The starting design is an antibody Fv modelled against a carrier domain-containing protein from an Anaerolineales bacterium. Its VL loops lie across the target's helices, while its VH loops reach toward both ends of the target chain. Everything said here about structures and binding comes from computational prediction, not measurement.

Target: MSMQTVNMAQIQTTLLDVLSNLAPEKDLSLYESNTGIQEALDIDSFDYLNFLIELESLYGVAVPEADYDQLVTLDDVVDYLLDRL

Starting design: VH: QVQLKESGPGILQPSQTLSLTCSFSGFSDPSEIGPFSWIRQPSGKGLEWLAHIYQDDEKSYNPSLKSRLKISKDTSNNQVFLKITSVDTADTATYYCVQGRKAYWGQGTSVTVSS VL: DIVLTQSPGSLAVSLGQRATISCRASESLQLFSTNLLHWYQQKPGQPPKLLIYRASNRASGIPDRFSGSGSRTDFTLTINPVEADDVATYYCQQSYEDPYTFGAGTKLEIK

Predicted starting complex, target first:
Amino acid sequence: MSMQTVNMAQIQTTLLDVLSNLAPEKDLSLYESNTGIQEALDIDSFDYLNFLIELESLYGVAVPEADYDQLVTLDDVVDYLLDRL
Amino acid sequence: QVQLKESGPGILQPSQTLSLTCSFSGFSDPSEIGPFSWIRQPSGKGLEWLAHIYQDDEKSYNPSLKSRLKISKDTSNNQVFLKITSVDTADTATYYCVQGRKAYWGQGTSVTVSS
Amino acid sequence: DIVLTQSPGSLAVSLGQRATISCRASESLQLFSTNLLHWYQQKPGQPPKLLIYRASNRASGIPDRFSGSGSRTDFTLTINPVEADDVATYYCQQSYEDPYTFGAGTKLEIK
């Protein structure tokens, strides 16, 4: 299903849903969006790579490996997407 | 770097259709051609967003003007278009093409609707 | 629609002093900890030029005497020190929801 219109409530819901699928045991209401995703959710690099791949699929936004070090927090991901949508 | 240049009719009469073209360049890869917006500014007044076209060709319009607006693009010719039907003097403004939602603006093209 | 109210409508500031411009949004512009409020400078006959994006980030090439602060509904652009080249109209803009809206502008003059 393609994204028809970008809106902030949809972005928020989608990103939280993806994170909840990666770390279903974590309470995301406690996650502060300016902290590192990988450390906060206690997920390994493979799971983090899968998160980034899912973002590419959902939004049609390429995320080359050269950009991975820019994408540490949820705020980083939001900023990255909003610059490209 | 991205460059944008608007063109339009300059002057037109009420009830006509305003057609605007934005010619763009500076993308290194056609798949990287980003989304575009049209924004206008009446002389001495504030700025008003009109329309946005996404990379995947989805469109968003200012609801107060939606029935009169059509945005489209032709990426093979590096152009974005805006049409405004049934113009009146309130449509007199400088019209800007913007790449994305904030970063790269064209120089603007002046449009006067006079009877 | 989100209304952005800028104050003051105009101000005159001596060279070397601080100018402070306020923008208040009718609804929160915050997505997670990101605030979708941007500041522009516009000189006569020119398009707007981006100064600050997402409340507090300086755009490329913008000197550090321009700074932005604030969150949710209350935002501030600070120019310190003011230089002659800063004579312009300043606009805030939100990209939180369509239609994107702008403040009415603040004219800065040197007194």

Numbering runs sequentially along each chain, without an antibody scheme. Binder residues are marked VH or VL, and unmarked residues belong to the target.

In CDR-L1, VL Leu31, VL Phe32 and VL Leu36 cover a largely nonpolar patch that includes Met8, Leu16, Leu74, Val78 and Leu82. Beside it runs an acidic strip of Asp75, Asp79 and Asp83, which receives hydrogen bonds from VL Ser33 and VL Thr34 and salt bridges from VL Arg54 and VH Lys102.

## Round 1: VH 35 and 54

Q: What happens when VH P35R and VH Y54V are made together?

A: The variant is a far poorer predicted binder. VH Pro35 originally rests against Leu85, while VH Tyr54 lies along Thr5 and Val6 and hydrogen-bonds to the Val6 backbone. Valine's side chain cannot make that bond, but the variant cannot be placed reliably on the target, and neither substitution can be blamed alone.

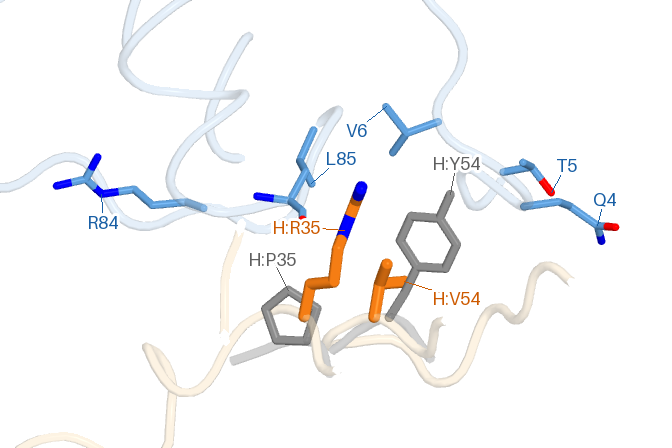
VH Y54V and VH P35R are overlaid on the earlier pose near Thr5, Val6 and Leu85, with old side chains gray, new ones orange and target residues blue. The close-ups each come from a single predicted structure, whose polar contacts are dashed; the discussion ignores those that don't recur across predictions.

## Round 2: VL 31

Q: How does VL L31Y compare with the starting design?

A: It is predicted to diminish binding sharply. The leucine sits among Met8, Gln12 and Val78, and this mostly nonpolar site may have trouble accommodating a tyrosine hydroxyl. That remains an inference, because the variant's position on the target is uncertain.

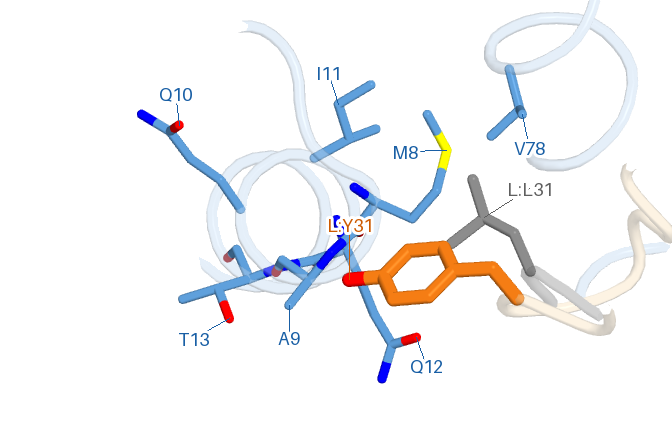
VL L31Y is overlaid on the earlier pose near Met8, Ile11, Gln12 and Val78.

## Round 3: VL 34 and 100

Q: What do two arginines, VL T34R and VL Y100R, do?

A: Together they are predicted to boost binding, and the variant becomes the current lead. Where VL Thr34 offers a hydrogen bond to Asp79, VL Arg34 forms salt bridges with both Asp75 and Asp79. A long, positive side chain plausibly suits this acidic strip. VL Arg100 hydrogen-bonds to the Leu85 backbone, whereas the tyrosine has no consistent partner.

Either substitution could drive the gain, which comes despite losses that include the salt bridge from VH Lys102 to Asp83.

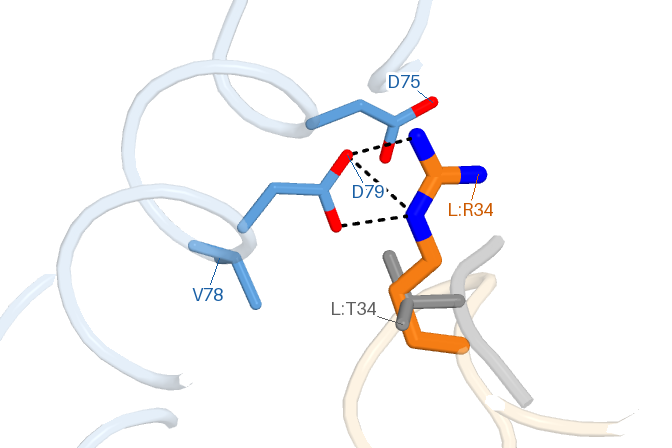
VL T34R is shown with Asp75, Val78 and Asp79.

## Round 4: VH 100

Q: What follows from placing an arginine in CDR-H3 with VH G100R?

A: Predicted binding is essentially unchanged, and the glycine stays. Both residues only graze Asp83. No salt bridge forms, so being near an acid is apparently not enough.

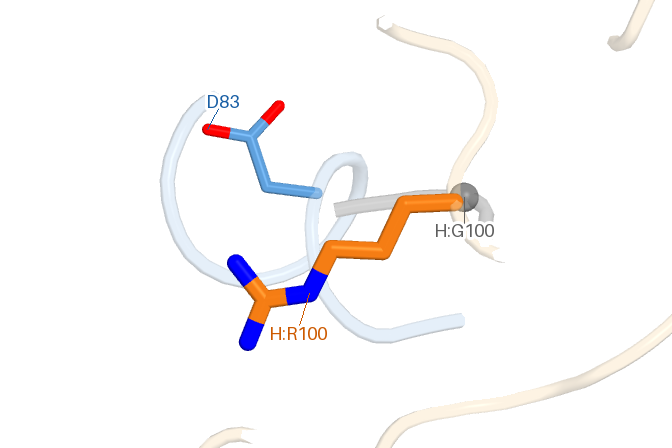
VH G100R is shown with Asp83.

## Round 5: VL 32

Q: How does the design respond to VL F32A?

A: It becomes a poorer predicted binder. In the current lead, the phenylalanine ring nestles against Gln12, Leu16, Leu74 and Val78, while alanine merely brushes Gln12. A methyl group is probably too small to cover this nonpolar surface. The neighbouring VL Ser33 also loses a hydrogen bond to Asp75.

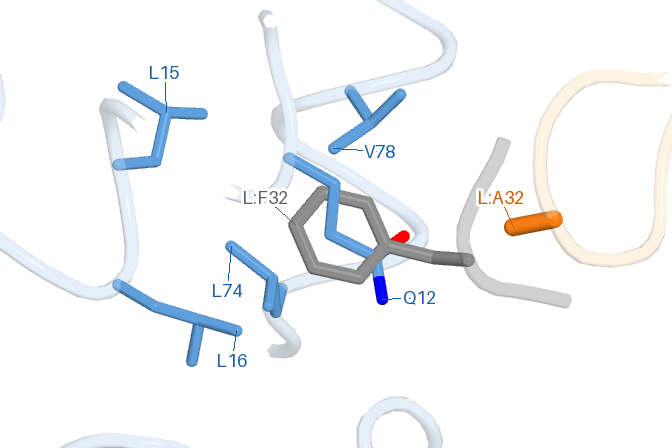
VL F32A is shown with Gln12, Leu15, Leu16, Leu74 and Val78.

## Round 6: VH 55 and 58

Q: What is the effect of VH Q55Y with VH E58M, both in CDR-H2?

A: The pair is predicted to diminish binding. VH Gln55 hydrogen-bonds to the Ala62 backbone, but tyrosine only skims Gly60, Val61 and Arg84. VH Met58 meets Thr5 and Val6, replacing the glutamate's contact with Met1. Farther away, VL Leu31 separates from Met8. The lost backbone bond may matter, though the two effects cannot be separated.

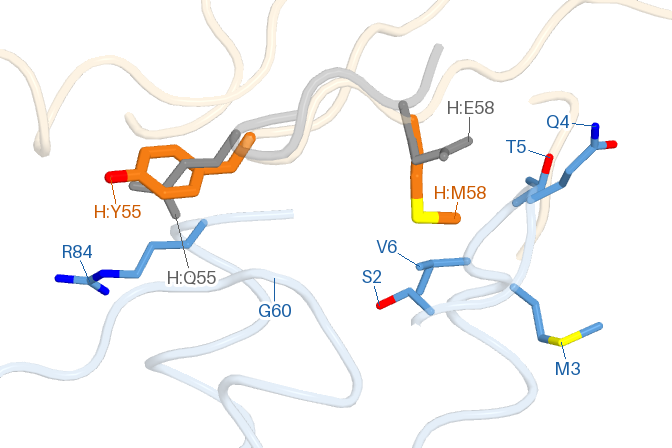
VH E58M and VH Q55Y are shown with Thr5, Val6, Gly60 and Arg84.

## Round 7: VH 31 and 100

Q: How does VH S31G fare alongside VH G100R?

A: Predicted binding stays about level, and neither is kept. Glycine gives up the serine's faint contact with Ala62 and Pro64, while the arginine trades a glancing contact with Asp83 for similar ones with Leu82 and Leu85. Such marginal contacts seem to count for little.

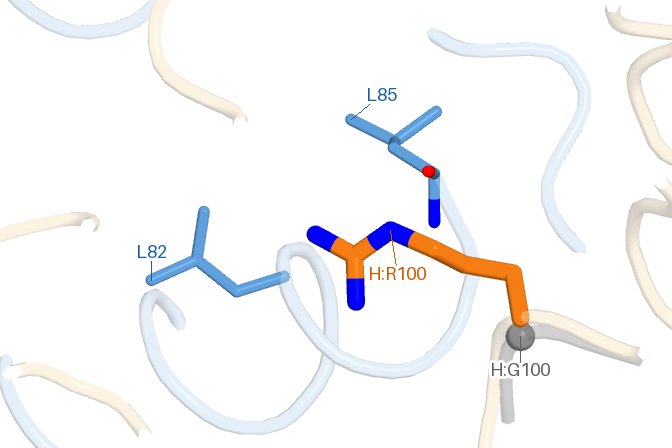
VH G100R is shown with Leu82 and Leu85.

## Round 8: VL 32

Q: What does adding a hydroxyl through VL F32Y do?

A: It is predicted to diminish binding. Tyrosine stays against Gln12 and gains a hydrogen bond to Thr13, but leaves Leu16, Leu74 and Val78. As with alanine, VL Ser33 loses a bond to Asp75. Both results suggest that this position needs to fill the nonpolar patch, and that a new hydrogen bond does not repay leaving it.

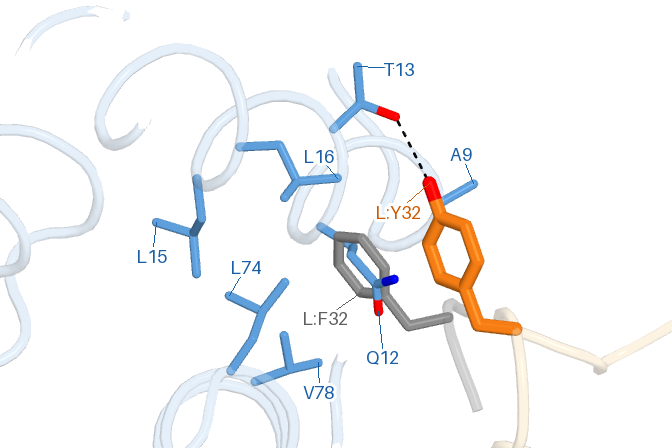
VL F32Y is shown with Gln12, Thr13, Leu16, Leu74 and Val78.

## Round 9: VH 55 and VL 100

Q: Where does combining VH Q55G and VL R100L leave the design?

A: The result is a poorer predicted binder. Both original side chains hydrogen-bond to the target backbone, VH Gln55 at Ala62 and VL Arg100 at Leu85. Glycine makes no lasting contact, and leucine settles against Met3 and Thr5 as the binder shifts. The polar bonds may help hold its orientation, but their separate worth is unknown.

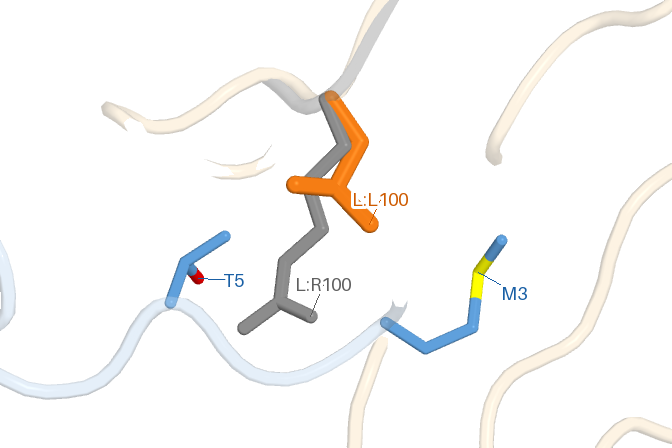
VL R100L is shown with Met3 and Thr5, with the old binder overlaid on the new pose.

## Round 10: VH 56

Q: What happens when VH D56N swaps an acid for an amide?

A: The swap is predicted to diminish binding. Aspartate touches Met1 and Gly60, while asparagine keeps only Gly60. This small difference does not clearly explain the result.

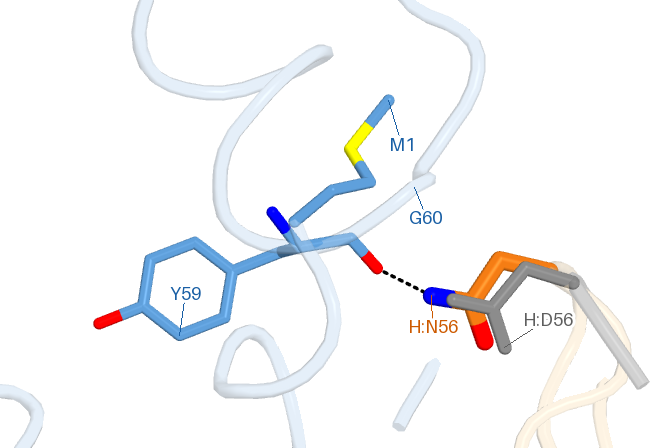
VH D56N is shown with Met1, Tyr59 and Gly60.

## Round 11: VH 31 and 52

Q: How does VH S31G perform when paired with VH H52N?

A: This combination is a poorer predicted binder. Light contacts vanish at both sites, those of VH Ser31 with Ala62 and Pro64 and that of VH His52 with Leu85. VH Pro35 also parts from Arg84, and VH Asp56 from Gly60. Since VH S31G is tolerated in round 7, suspicion falls on VH H52N, although it is not tested alone.

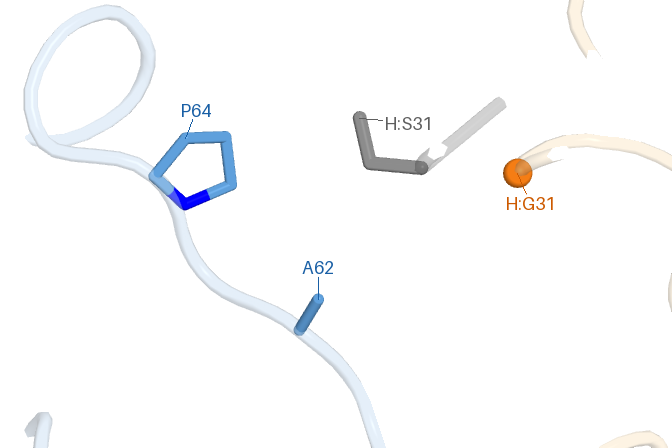
VH S31G is shown with Ala62 and Pro64.

## Round 12: VL 31

Q: What comes of the substitution VL L31F?

A: It is predicted to boost binding greatly and is carried into the current lead. Phenylalanine keeps the leucine's contacts with Met8, Gln12, Val78 and Leu82 and also reaches Ile11. VL Arg34 and VL Arg54 now touch Leu82, and the VL Phe32 backbone bonds to Gln12, although VL Arg34 loses its salt bridge to Asp75.

The larger ring probably fills the nonpolar site more completely. The contrast with round 2 points to tyrosine's hydroxyl as the obstacle there, with the caveat that the two substitutions are made on different leads.

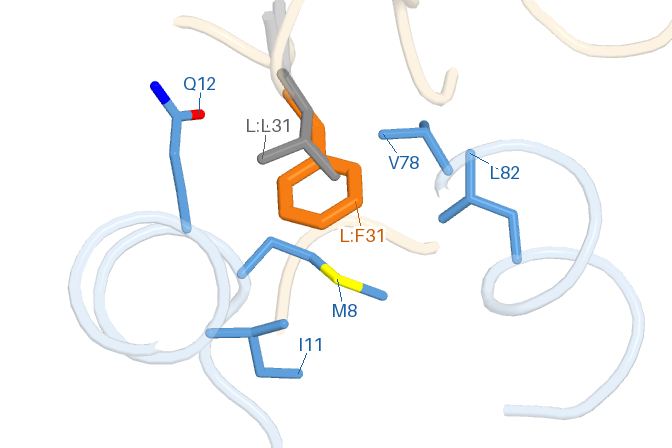
VL L31F is shown with Met8, Ile11, Gln12, Val78 and Leu82.

## Round 13: VH 54 and VL 96

Q: What if two tyrosines are replaced, through VH Y54G and VL Y96I?

A: The design becomes a much poorer predicted binder. Glycine loses the contacts of VH Tyr54 with Met1, Val6 and Leu85, and the adjacent VH Gln55 releases Ala62. VL Ile96 preserves the packing and backbone pairing with Met8 but lacks the tyrosine's bond to Ala9. Rounds 1 and 13 both hint that VH Tyr54 is important, though neither isolates it.

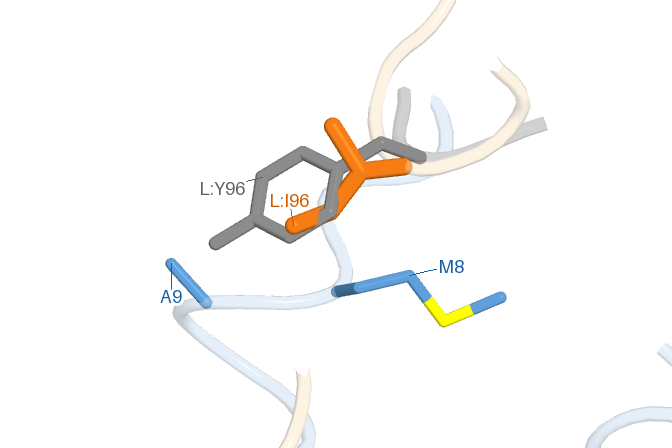
VL Y96I is shown with Met8 and Ala9.

## Round 14: VH 60

Q: How does the extra methyl group of VH S60T play out?

A: It makes little difference to predicted binding, so the serine remains. A slight contact with Thr5 gives way to slight ones with Gln4 and Val6, as might be expected at the rim of an interface.

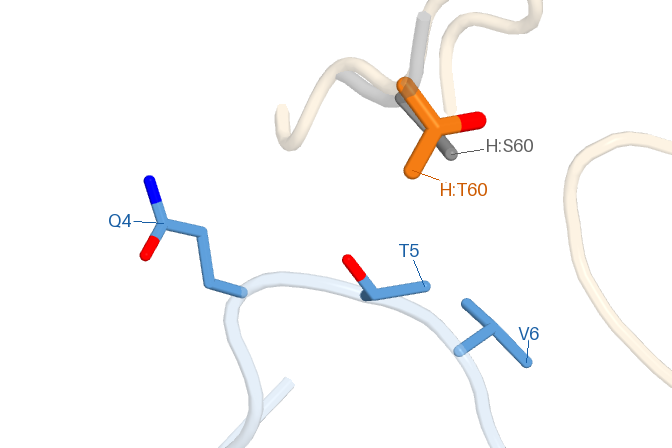
VH S60T is shown with Gln4, Thr5 and Val6.

## Round 15: VL 98 and 100

Q: What do VL D98W and VL R100M do in CDR-L3?

A: They are predicted to diminish binding. VL Asp98 lies against Val6 and bonds to its backbone through both main chain and side chain, while VL Arg100 just reaches Leu85 in the current lead. Neither replacement finds a stable partner, so the pair appears to give up polar contacts without gaining nonpolar ones.

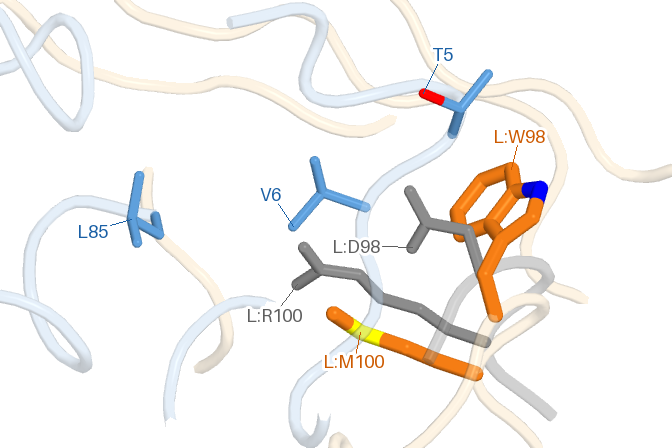
VL D98W and VL R100M are shown with Thr5, Val6 and Leu85.

## Round 16: VH 101 and VL 36

Q: What results from VH R101Y together with VL L36V?

A: The variant is a better predicted binder and takes over as the current lead. VH Arg101 contacts Asp83 but holds its positive charge close to Arg84. Tyrosine lies against both, plausibly relieving that repulsion. VL Val36 keeps the leucine's contact with Leu82 and gives up Met8.

Elsewhere, VH Ser31 settles against Ala62 and bonds to Asp67, although VH Asp29 also approaches that acid. The credit belongs to the pair, since neither substitution is tried alone.

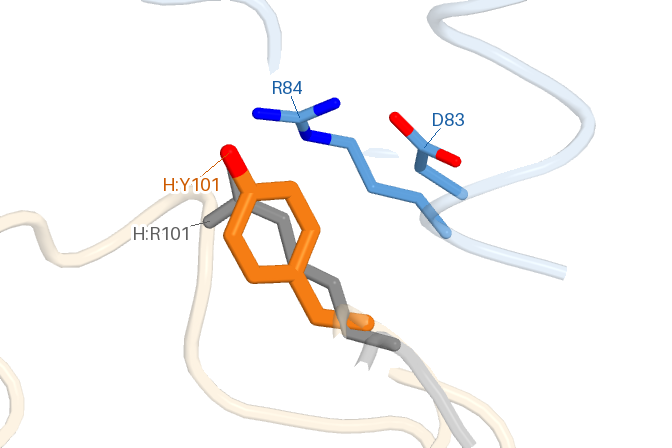
VH R101Y is shown with Asp83 and Arg84.

## Round 17: VH 31

Q: How does VH S31R affect the current lead?

A: Predicted binding is about the same, and the substitution is not kept. Serine contacts Ala62 and Pro64 and has hydrogen bonds with Asp67 and Arg84, whereas arginine only brushes the first two. VH Asp29 is no longer close to Asp67, so reduced repulsion may offset the lost bonds.

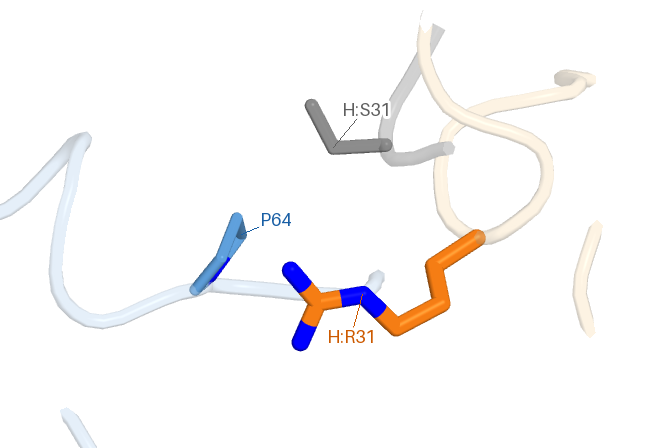
VH S31R is shown with Pro64, with the old binder overlaid on the new pose.

## The final design

The best design is the one from round 16, carrying VL L31F, VL T34R, VL L36V, VL Y100R and VH R101Y. It is a far better predicted binder than the starting design, and its interface is modelled with confidence.

Final design: VH: QVQLKESGPGILQPSQTLSLTCSFSGFSDPSEIGPFSWIRQPSGKGLEWLAHIYQDDEKSYNPSLKSRLKISKDTSNNQVFLKITSVDTADTATYYCVQGYKAYWGQGTSVTVSS VL: DIVLTQSPGSLAVSLGQRATISCRASESLQFFSRNVLHWYQQKPGQPPKLLIYRASNRASGIPDRFSGSGSRTDFTLTINPVEADDVATYYCQQSYEDPRTFGAGTKLEIK

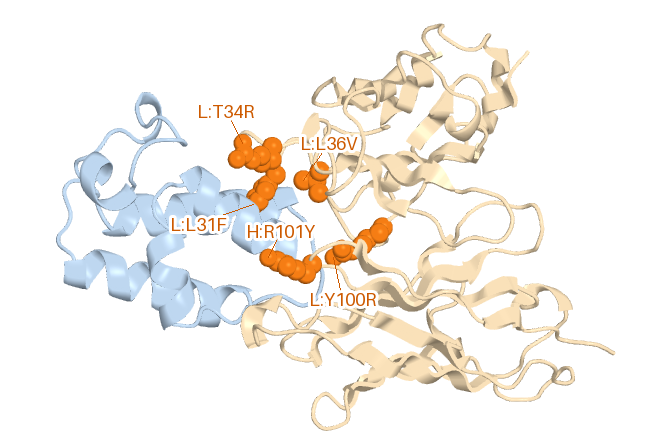
The final complex has the target in pale blue, the binder in pale orange and the side chains that differ from the start as orange spheres.

## What this target wants

The predictions favor large, nonpolar rings on the target's helical patch, with VL Phe31 against Met8, Ile11, Val78 and Leu82, and VL Phe32 against Leu15, Leu16 and Leu74. Single substitutions make this the best-supported lesson. Tyrosine is disfavored at both positions, as is alanine at VL 32.

Along the acidic strip, they favor positive side chains that reach their partners, as VL Arg34 does with Asp79 and VL Arg54 with Asp79 and Asp83. Beside Arg84, the uncharged VH Tyr101 appears preferable to arginine, though the evidence at both VL 34 and VH 101 comes from paired substitutions. Arginine at VH 31 or VH 100 brings no predicted gain.

Around the target's ends and loops, the predictions favor keeping the aromatic VH Tyr54 and VL Tyr96, the acidic VH Asp56, and the polar side chains that bond to target backbone: VH His52, VH Gln55, VL Asp98 and VL Arg100. Most of these are tested only in pairs, but the pattern argues against trimming them to glycine or trading their hydrogen bonds for nonpolar bulk.